# A nanobody interface on a cupin domain

A surface that mixes acidic side chains, aromatic rings and strand backbone poses a chemical problem: a binder has to replace the water around its polar groups while also fitting its nonpolar ones. Here that surface belongs to an (S)-ureidoglycine aminohydrolase cupin domain-containing protein from Alphaproteobacteria, and the binder is a nanobody.

Target sequence, possibly one domain of the protein: MVGEPKHRTWNVEDDGEGTYAGLWESTPGEWRIEYDEWEFCHIISGEGTVTHDDGTTLRYGPGDAFVLRPGFRGTWRVDLTTRKHYVIRT

Starting nanobody: QVQLVESGGGLVQAGGSLRLSCAASGFTDSFKSSGWYRQAPGKEREFVAAIRWDGGRTYYADSVKGRFTISRDNAKNTVYLQMNSLKPEDTAVYYCAVSGIPSGRMGGGADYWGQGTQVTVSS

A model of the two together, with the target as the first chain:
Amino acid sequence: MVGEPKHRTWNVEDDGEGTYAGLWESTPGEWRIEYDEWEFCHIISGEGTVTHDDGTTLRYGPGDAFVLRPGFRGTWRVDLTTRKHYVIRT
Amino acid sequence: QVQLVESGGGLVQAGGSLRLSCAASGFTDSFKSSGWYRQAPGKEREFVAAIRWDGGRTYYADSVKGRFTISRDNAKNTVYLQMNSLKPEDTAVYYCAVSGIPSGRMGGGADYWGQGTQVTVSS
């Protein structure tokens, strides 16, 4: 983990069956991510990069959307404080 | 406000064991995962272990698999890290952390952090 990213979560859905949805925010930093869940991300604000262990890179900015799927391993880097909507299925 | 208080750190000989505890207080019903990170002098803070609230699935860094066990006691809002077969390279400040996201390895860091507890493993 690089830097001192600060996270905030405002979860608005928890159906008791593995579905979560809400808002999330992180200040700048970089950390490893390993997914065994499915996550839809819609970037409200901020900039950063999600990098797969194979070197494939996705840069994101405001309005971008993407999905991270079970088995994804890589890093998330926040360059500008990022706020996103998410839907997570576990 | 949420507070996380670590305890159980100390000095131990290589091959020994320690059990860390993290007691949470405040509005804890929004937590979806809990875990431990560590930071050695001159190094970046690194993931050690995590446990999800839903179903109790556990995750470990490769360097600690088979030696460390994370668990939690929901009634006490406490997360434990049992550390066995300790090595000098396990020497670090250990931080308790919690997240509002049920991601596989606490996702992108944590919503709240403890102050840390020192673990020193001598050879």

Every structure here is computed, and every gain, loss or lack of effect is an estimate rather than a measurement. Positions run sequentially along each chain, without antibody numbering, and all changes are in the binder.

At the start, binder CDR3 runs past target T9, W31, E37 and I88, while CDR2 faces target Y20 and D36. K32 in CDR1 pairs with target D14, and the framework touches target M1. This design is the initial running best.

## The CDR2 rim and the CDR3 backbone

Candidate 1 changes D to N at position 54, G to D at position 107 and G to K at position 108. It is a much poorer predicted binder. In the running best, D54 hydrogen-bonds to target Y20, and the G107 backbone to target W31. The candidate has no reliable docked arrangement, so the loss cannot be traced to any one change.

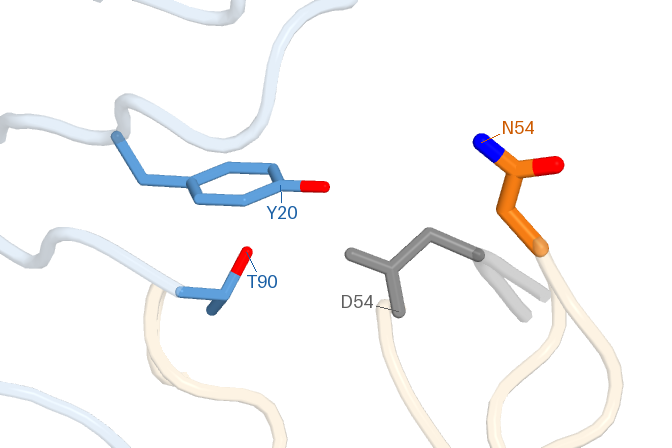
D to N at position 54 near target Y20 and T90, with the variant laid onto the earlier pose, the old side chain gray, the new one orange and target residues blue. Throughout, dashed lines are the polar contacts of just the one model drawn; the description keeps to bonds found in a majority of the models.

Candidate 2 changes D to N at position 54 and G to N at position 100. Predicted affinity rises sharply, and this becomes the running best. Position 54 gives up its bond to target Y20. Position 100, which only grazed target T9, now makes a backbone hydrogen bond to target N11. Asparagine may steady this part of CDR3, although the two changes are not separated.

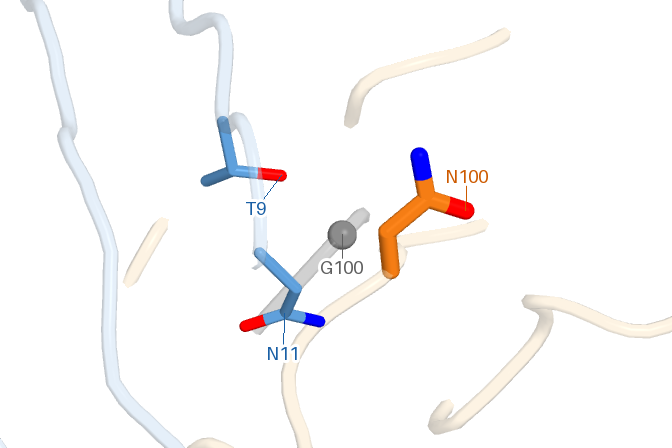
G to N at position 100, beside target T9 and N11.

Candidate 3 changes G to L at position 107, which is predicted to be very damaging. The backbone bond to target W31 disappears and leucine finds no lasting partner. Neighboring G108 also loses its backbone bond to target W24. This stretch probably depends on glycine's small size or conformational freedom.

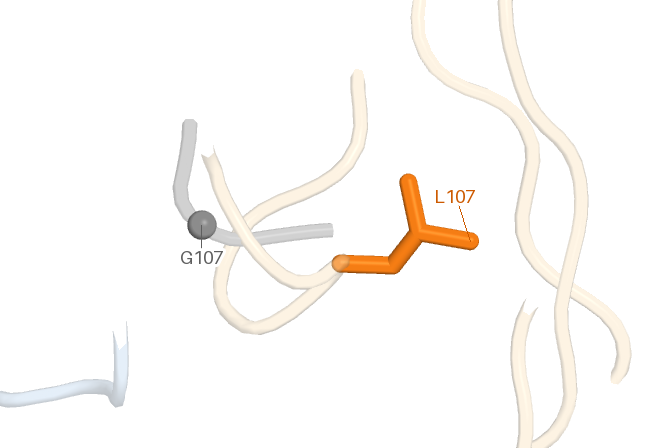
G to L at position 107, with the old binder laid onto the new pose and no target residue close enough to draw.

Candidate 4 changes R to H at position 57 and G to K at position 104. The modelled interaction gets much weaker. R57 had formed salt bridges with target E34 and D36, and the G104 backbone had bonded to target E37. No dependable pose remains. Histidine's shorter reach and lysine's bulk are both plausible causes.

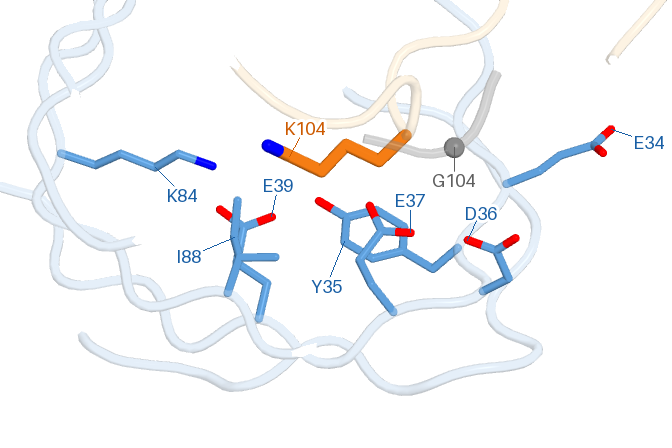
G to K at position 104, with target E34, Y35, D36 and E37 among the surrounding residues.

## The middle of CDR3 and the acidic loop

Candidate 5 changes N to D at position 54, I to K at position 101 and G to S at position 104. The predicted effect is positive, and all three carry forward in the new running best. K101 keeps isoleucine's packing against target T9, Y86 and I88, adds target W24 and pairs with target E39, though it lies near the positive target K84. S104 retains the backbone bond to target E37 and adds hydrogen bonds to E37 and the backbone of target D36. D54 has no stable contact here. Serine's hydroxyl seems well suited to the loop, but the credit cannot be divided.

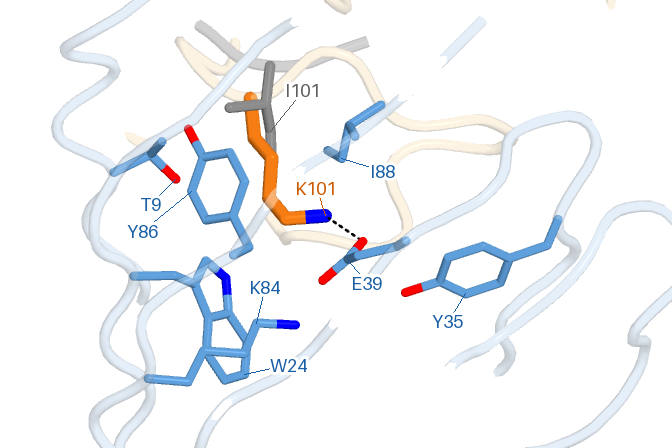
I to K at position 101, among target T9, W24, E39, K84, Y86 and I88.

Candidate 6 changes Y to H at position 59, S to G at position 104 and G to A at position 108. Predicted affinity falls steeply. Histidine loses tyrosine's hydrogen bond to target D36, and G104 keeps only the backbone bond to target E37. A108 rests against target M1 and W31, but the backbone bonds from positions 107 and 108 are gone. The new packing appears to be a poor exchange for these hydrogen bonds.

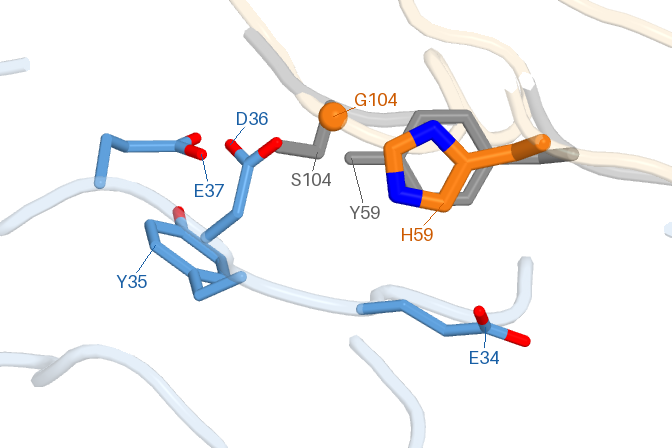
S to G at position 104 and Y to H at position 59, near target E34, Y35, D36 and E37.

Candidate 7 changes R to K at position 52 and K to R at position 101. The predicted effect is strongly negative. K52 forms salt bridges with target D36 and E37, which arginine scarcely reached. R101 still pairs with target E39 but no longer lies against target Y86 and I88, and binder W53 leaves target Y20. Lost packing may outweigh the added charge pairs.

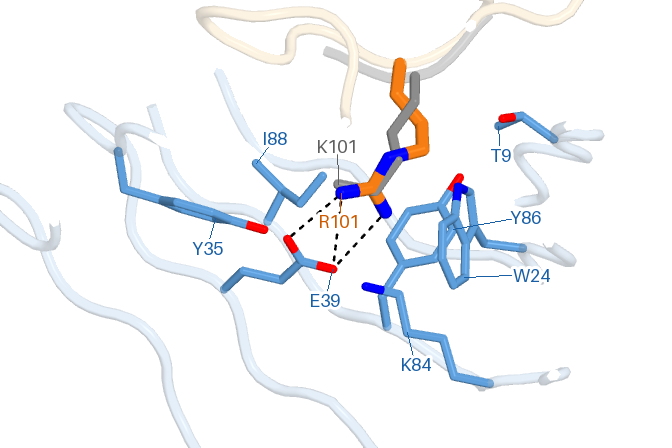
K to R at position 101, among target T9, W24, E39, Y86 and I88.

## The strands around target T9 and I88

Candidate 8 changes D to T at position 111, and the modelled interaction weakens greatly. Aspartate had packed against target R8 and T9 and hydrogen-bonded to the T9 backbone. Threonine only brushes target H7 and T9. The site seems to need the reach and acceptor geometry of aspartate's carboxylate.

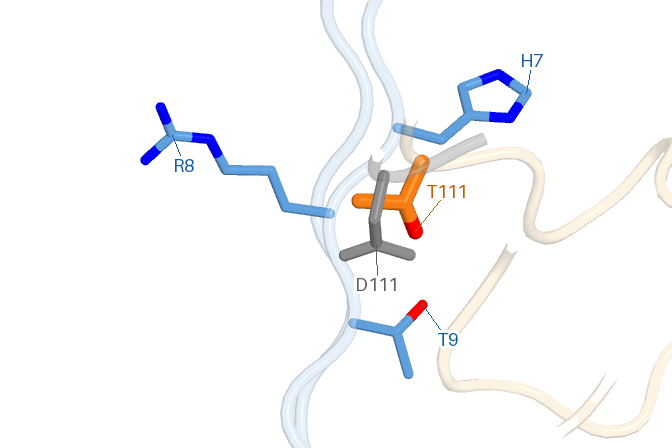
D to T at position 111, beside target H7, R8 and T9.

Candidate 9 changes S to G at position 104, G to L at position 107 and G to N at position 109. It is a far poorer predicted binder, with no trustworthy pose. It removes the serine hydroxyl at the acidic loop and replaces a glycine that lightly touched target H7. The leucine, already costly alone in candidate 3, could account for much of the loss.

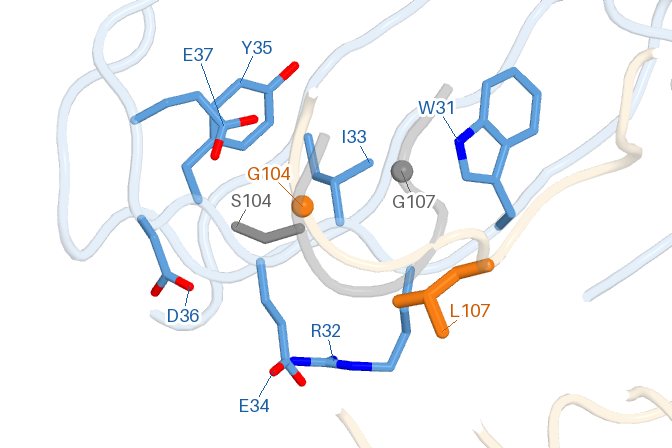
S to G at position 104 and G to L at position 107, along target W31 through E37.

Candidate 10 changes P to H at position 102, which is predicted to be severely damaging. Proline had nestled against target Y20 and I88, whereas the histidine variant cannot be placed with confidence. A compact, nonpolar ring that also restrains the loop probably suits this spot better than a larger, polar one.

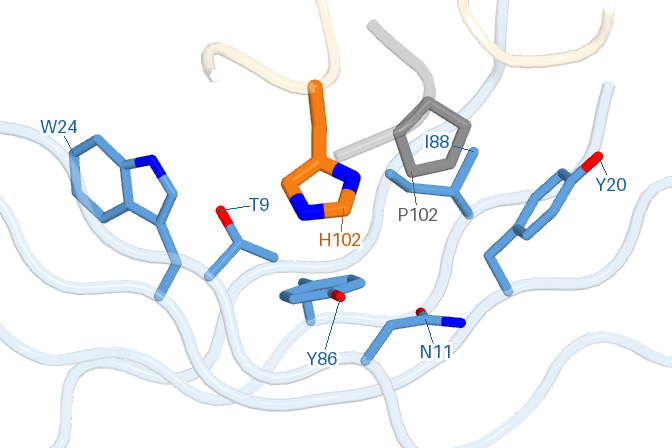
P to H at position 102, near target Y20, W24 and I88.

Candidate 11 changes S to V at position 104, R to F at position 105 and D to Q at position 111. Predicted affinity drops a long way. Valine loses the bonds to target D36 and E37. Phenylalanine loses arginine's packing on target R32 and its salt bridge with target E34, and glutamine loses the bond to the target T9 backbone. New backbone bonds from G108 and G109 to target H7 apparently do not compensate.

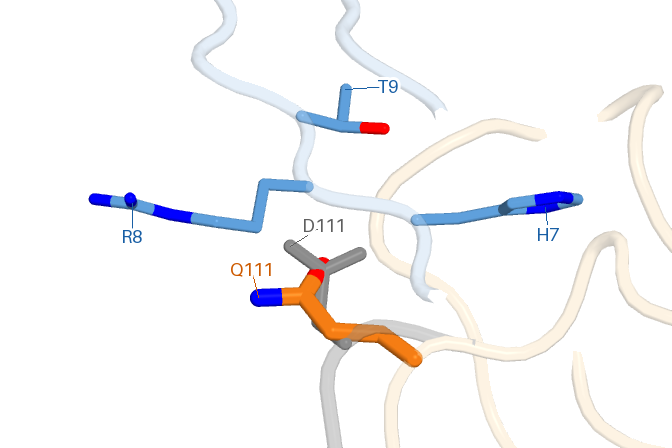
D to Q at position 111, beside target H7, R8 and T9.

## The acidic patch at target D36, E37 and E39

Candidate 12 changes Y to K at position 59. The modelled interaction becomes far weaker. A salt bridge replaces tyrosine's hydrogen bond to target D36, while binder W53 loses target Y20 and binder Y37 loses target M1. A rigid ring may position its donor better than flexible lysine does, so opposite charge alone seems insufficient.

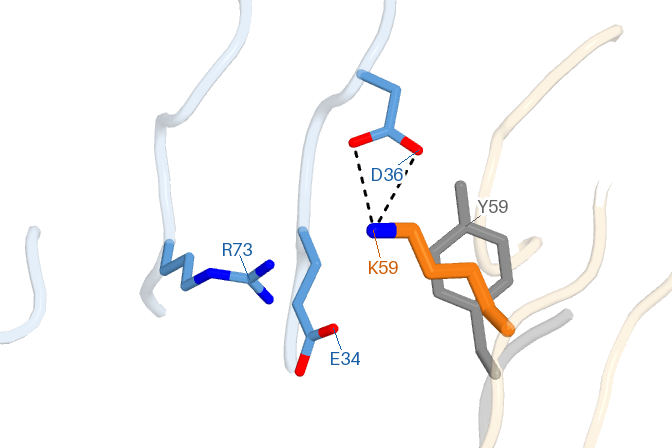
Y to K at position 59, near target E34, D36 and R73.

Candidate 13 changes R to H at position 57 and S to R at position 104, with a large negative predicted effect. R57 had paired with target D36, and S104 had bonded to the same loop. No credible pose results. As in candidate 4, histidine at 57 comes with a long cation at 104, so their effects remain entangled.

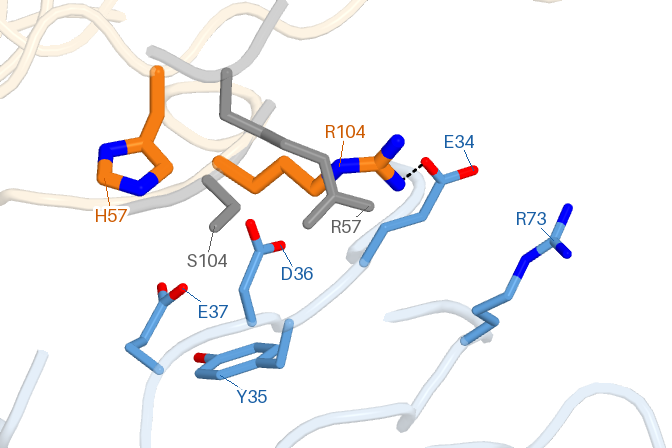
S to R at position 104 and R to H at position 57, near target E34, D36 and E37.

Candidate 14 changes S to R at position 103 and is a much poorer predicted binder. Serine hardly contacted target E37, whereas arginine pairs with target E37 and E39 and bonds to target Y35. However, it also approaches target K84, and the contacts of binder G108 with target W24 and binder W53 with target Y20 are lost. Fitting so large a side chain may disturb the rest of the interface.

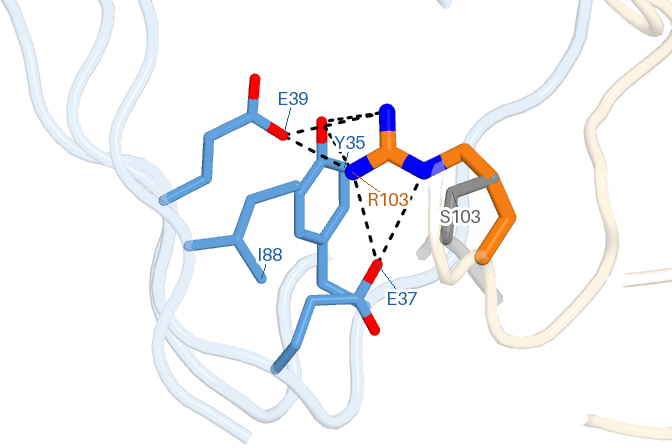
S to R at position 103, among target Y35, E37, E39 and I88.

Candidate 15 changes K to R at position 101 and S to R at position 103. Predicted affinity falls heavily. R101 preserves lysine's contacts and R103 gains a salt bridge with target E37, while binder W53 and Y37 lose their packing. The contacts at the changed positions do not explain the result, but it agrees with the cost of R103 alone.

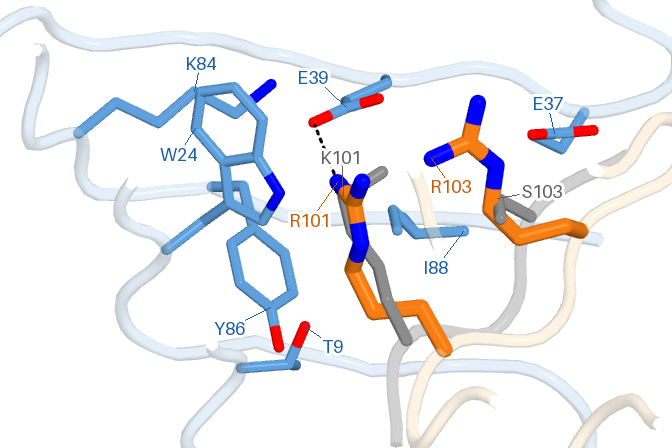
K to R at position 101 and S to R at position 103, near target W24, E37, E39 and K84.

## CDR3 along the target strands

Candidate 16 changes S to R at position 99, S to D at position 103 and G to L at position 108. The combination is predicted to be highly damaging and yields no reliable pose. The serines had only skimmed target T9 and E37, respectively, while the G108 backbone bonded to target W24. Crowding, or repulsion between D103 and the acidic patch, could be responsible.

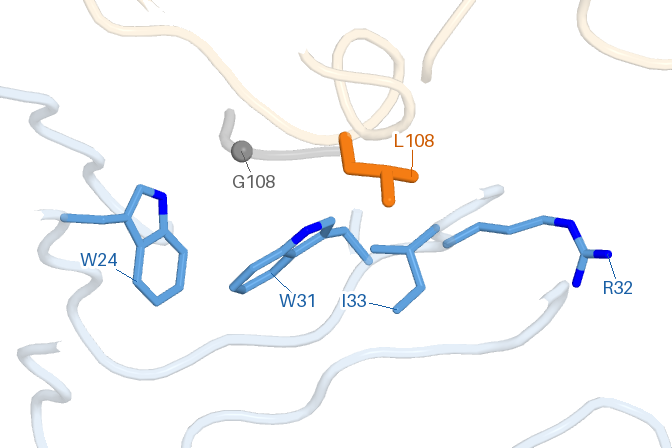
G to L at position 108 near target W24, W31, R32 and I33, with the variant laid onto the earlier pose.

Candidate 17 changes R to L at position 52 and G to P at position 107. The modelled interaction gets much weaker. Leucine loses arginine's marginal contact with the acidic loop. Proline leans on target R32, but the backbone bond to target W31 is gone. Proline lacks an amide hydrogen and restricts the backbone, which may contribute.

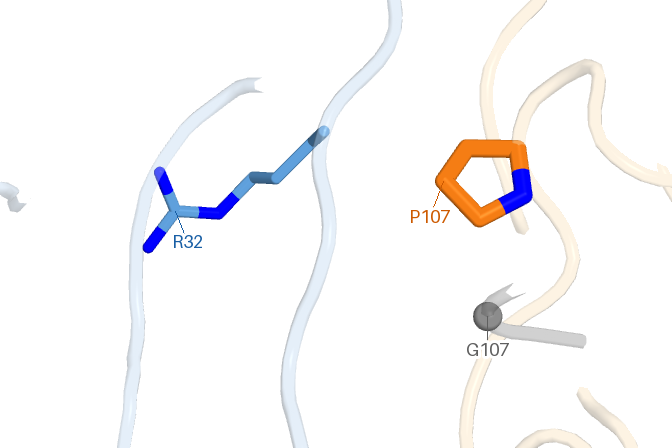
G to P at position 107 beside target R32, with the old binder laid onto the new pose.

Candidate 18 changes K to N at position 101. This is predicted to be advantageous, and it becomes the running best. Asparagine gives up the salt bridge with target E39 and the packing on target W24, Y86 and I88. It instead hydrogen-bonds to target T9 while still lying against it, and N100 regains its backbone bond to target N11. A short, neutral amide may help by bonding to the strand without bringing positive charge near target K84.

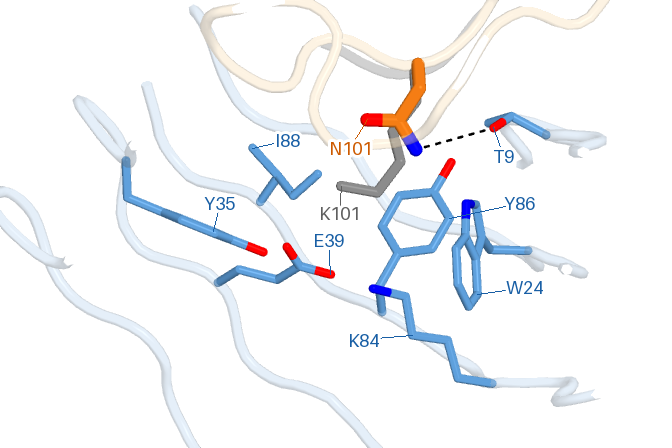
K to N at position 101, among target T9, W24, E39, K84, Y86 and I88.

Candidate 19 changes N to G at position 100 and S to G at position 103. The predicted effect is strongly negative. G100 loses asparagine's bonds to target T9 and N11, and N101 comes away from T9 too. Position 103 makes only glancing contact before and after. The contacts point toward position 100, though added flexibility at either site could matter.

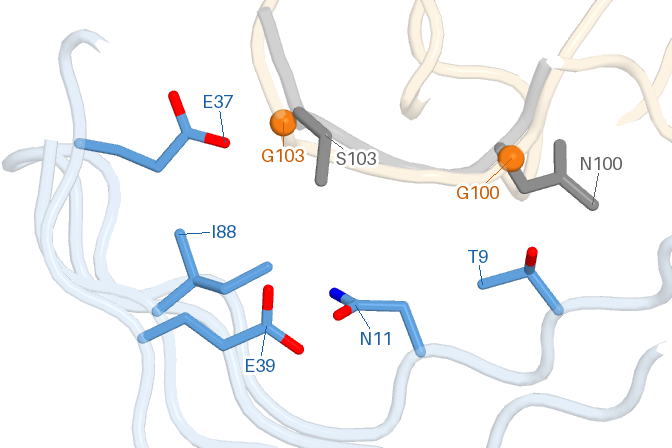
N to G at position 100 and S to G at position 103, near target T9, N11, E37 and I88.

## What this target wants from a binder

Candidate 18 is the overall best, with a confidently modelled interface and much higher predicted affinity than the start. Its net changes are G to N at position 100, I to N at position 101 and G to S at position 104.

Final nanobody: QVQLVESGGGLVQAGGSLRLSCAASGFTDSFKSSGWYRQAPGKEREFVAAIRWDGGRTYYADSVKGRFTISRDNAKNTVYLQMNSLKPEDTAVYYCAVSNNPSSRMGGGADYWGQGTQVTVSS

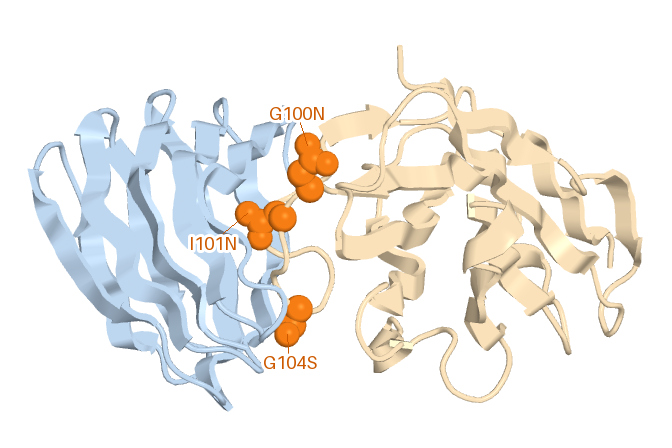
The whole final complex, with the target pale blue, the binder pale orange and side chains that differ from the start as orange spheres.

The predictions favor a CDR3 that lays short polar side chains and its own backbone along the target. N100 and N101 engage the target strand at T9 and N11, with D111 also bonding to the T9 backbone. P102 supplies a compact ring against target Y20 and I88, and S104 offers a hydroxyl to target D36 and E37. Glycines at 107 and 108 bond through their backbones to target W31 and W24.

Around this core, the favored design keeps Y59 and R57 on target D36, R105 on target E34, K32 on target D14, D54 on target Y20 and framework contacts with target M1. Single changes support the choices at 59, 101, 102, 103, 107 and 111. The rest are supported only by combined changes or modelled contacts.

The predictions argue against adding bulk at 107, and less directly at 104 and 108, and against replacing P102 or D111. They also discourage adding positive charge merely because the target is acidic: lysine at 59 and arginine at 103 both form salt bridges, yet both sharply lower predicted affinity.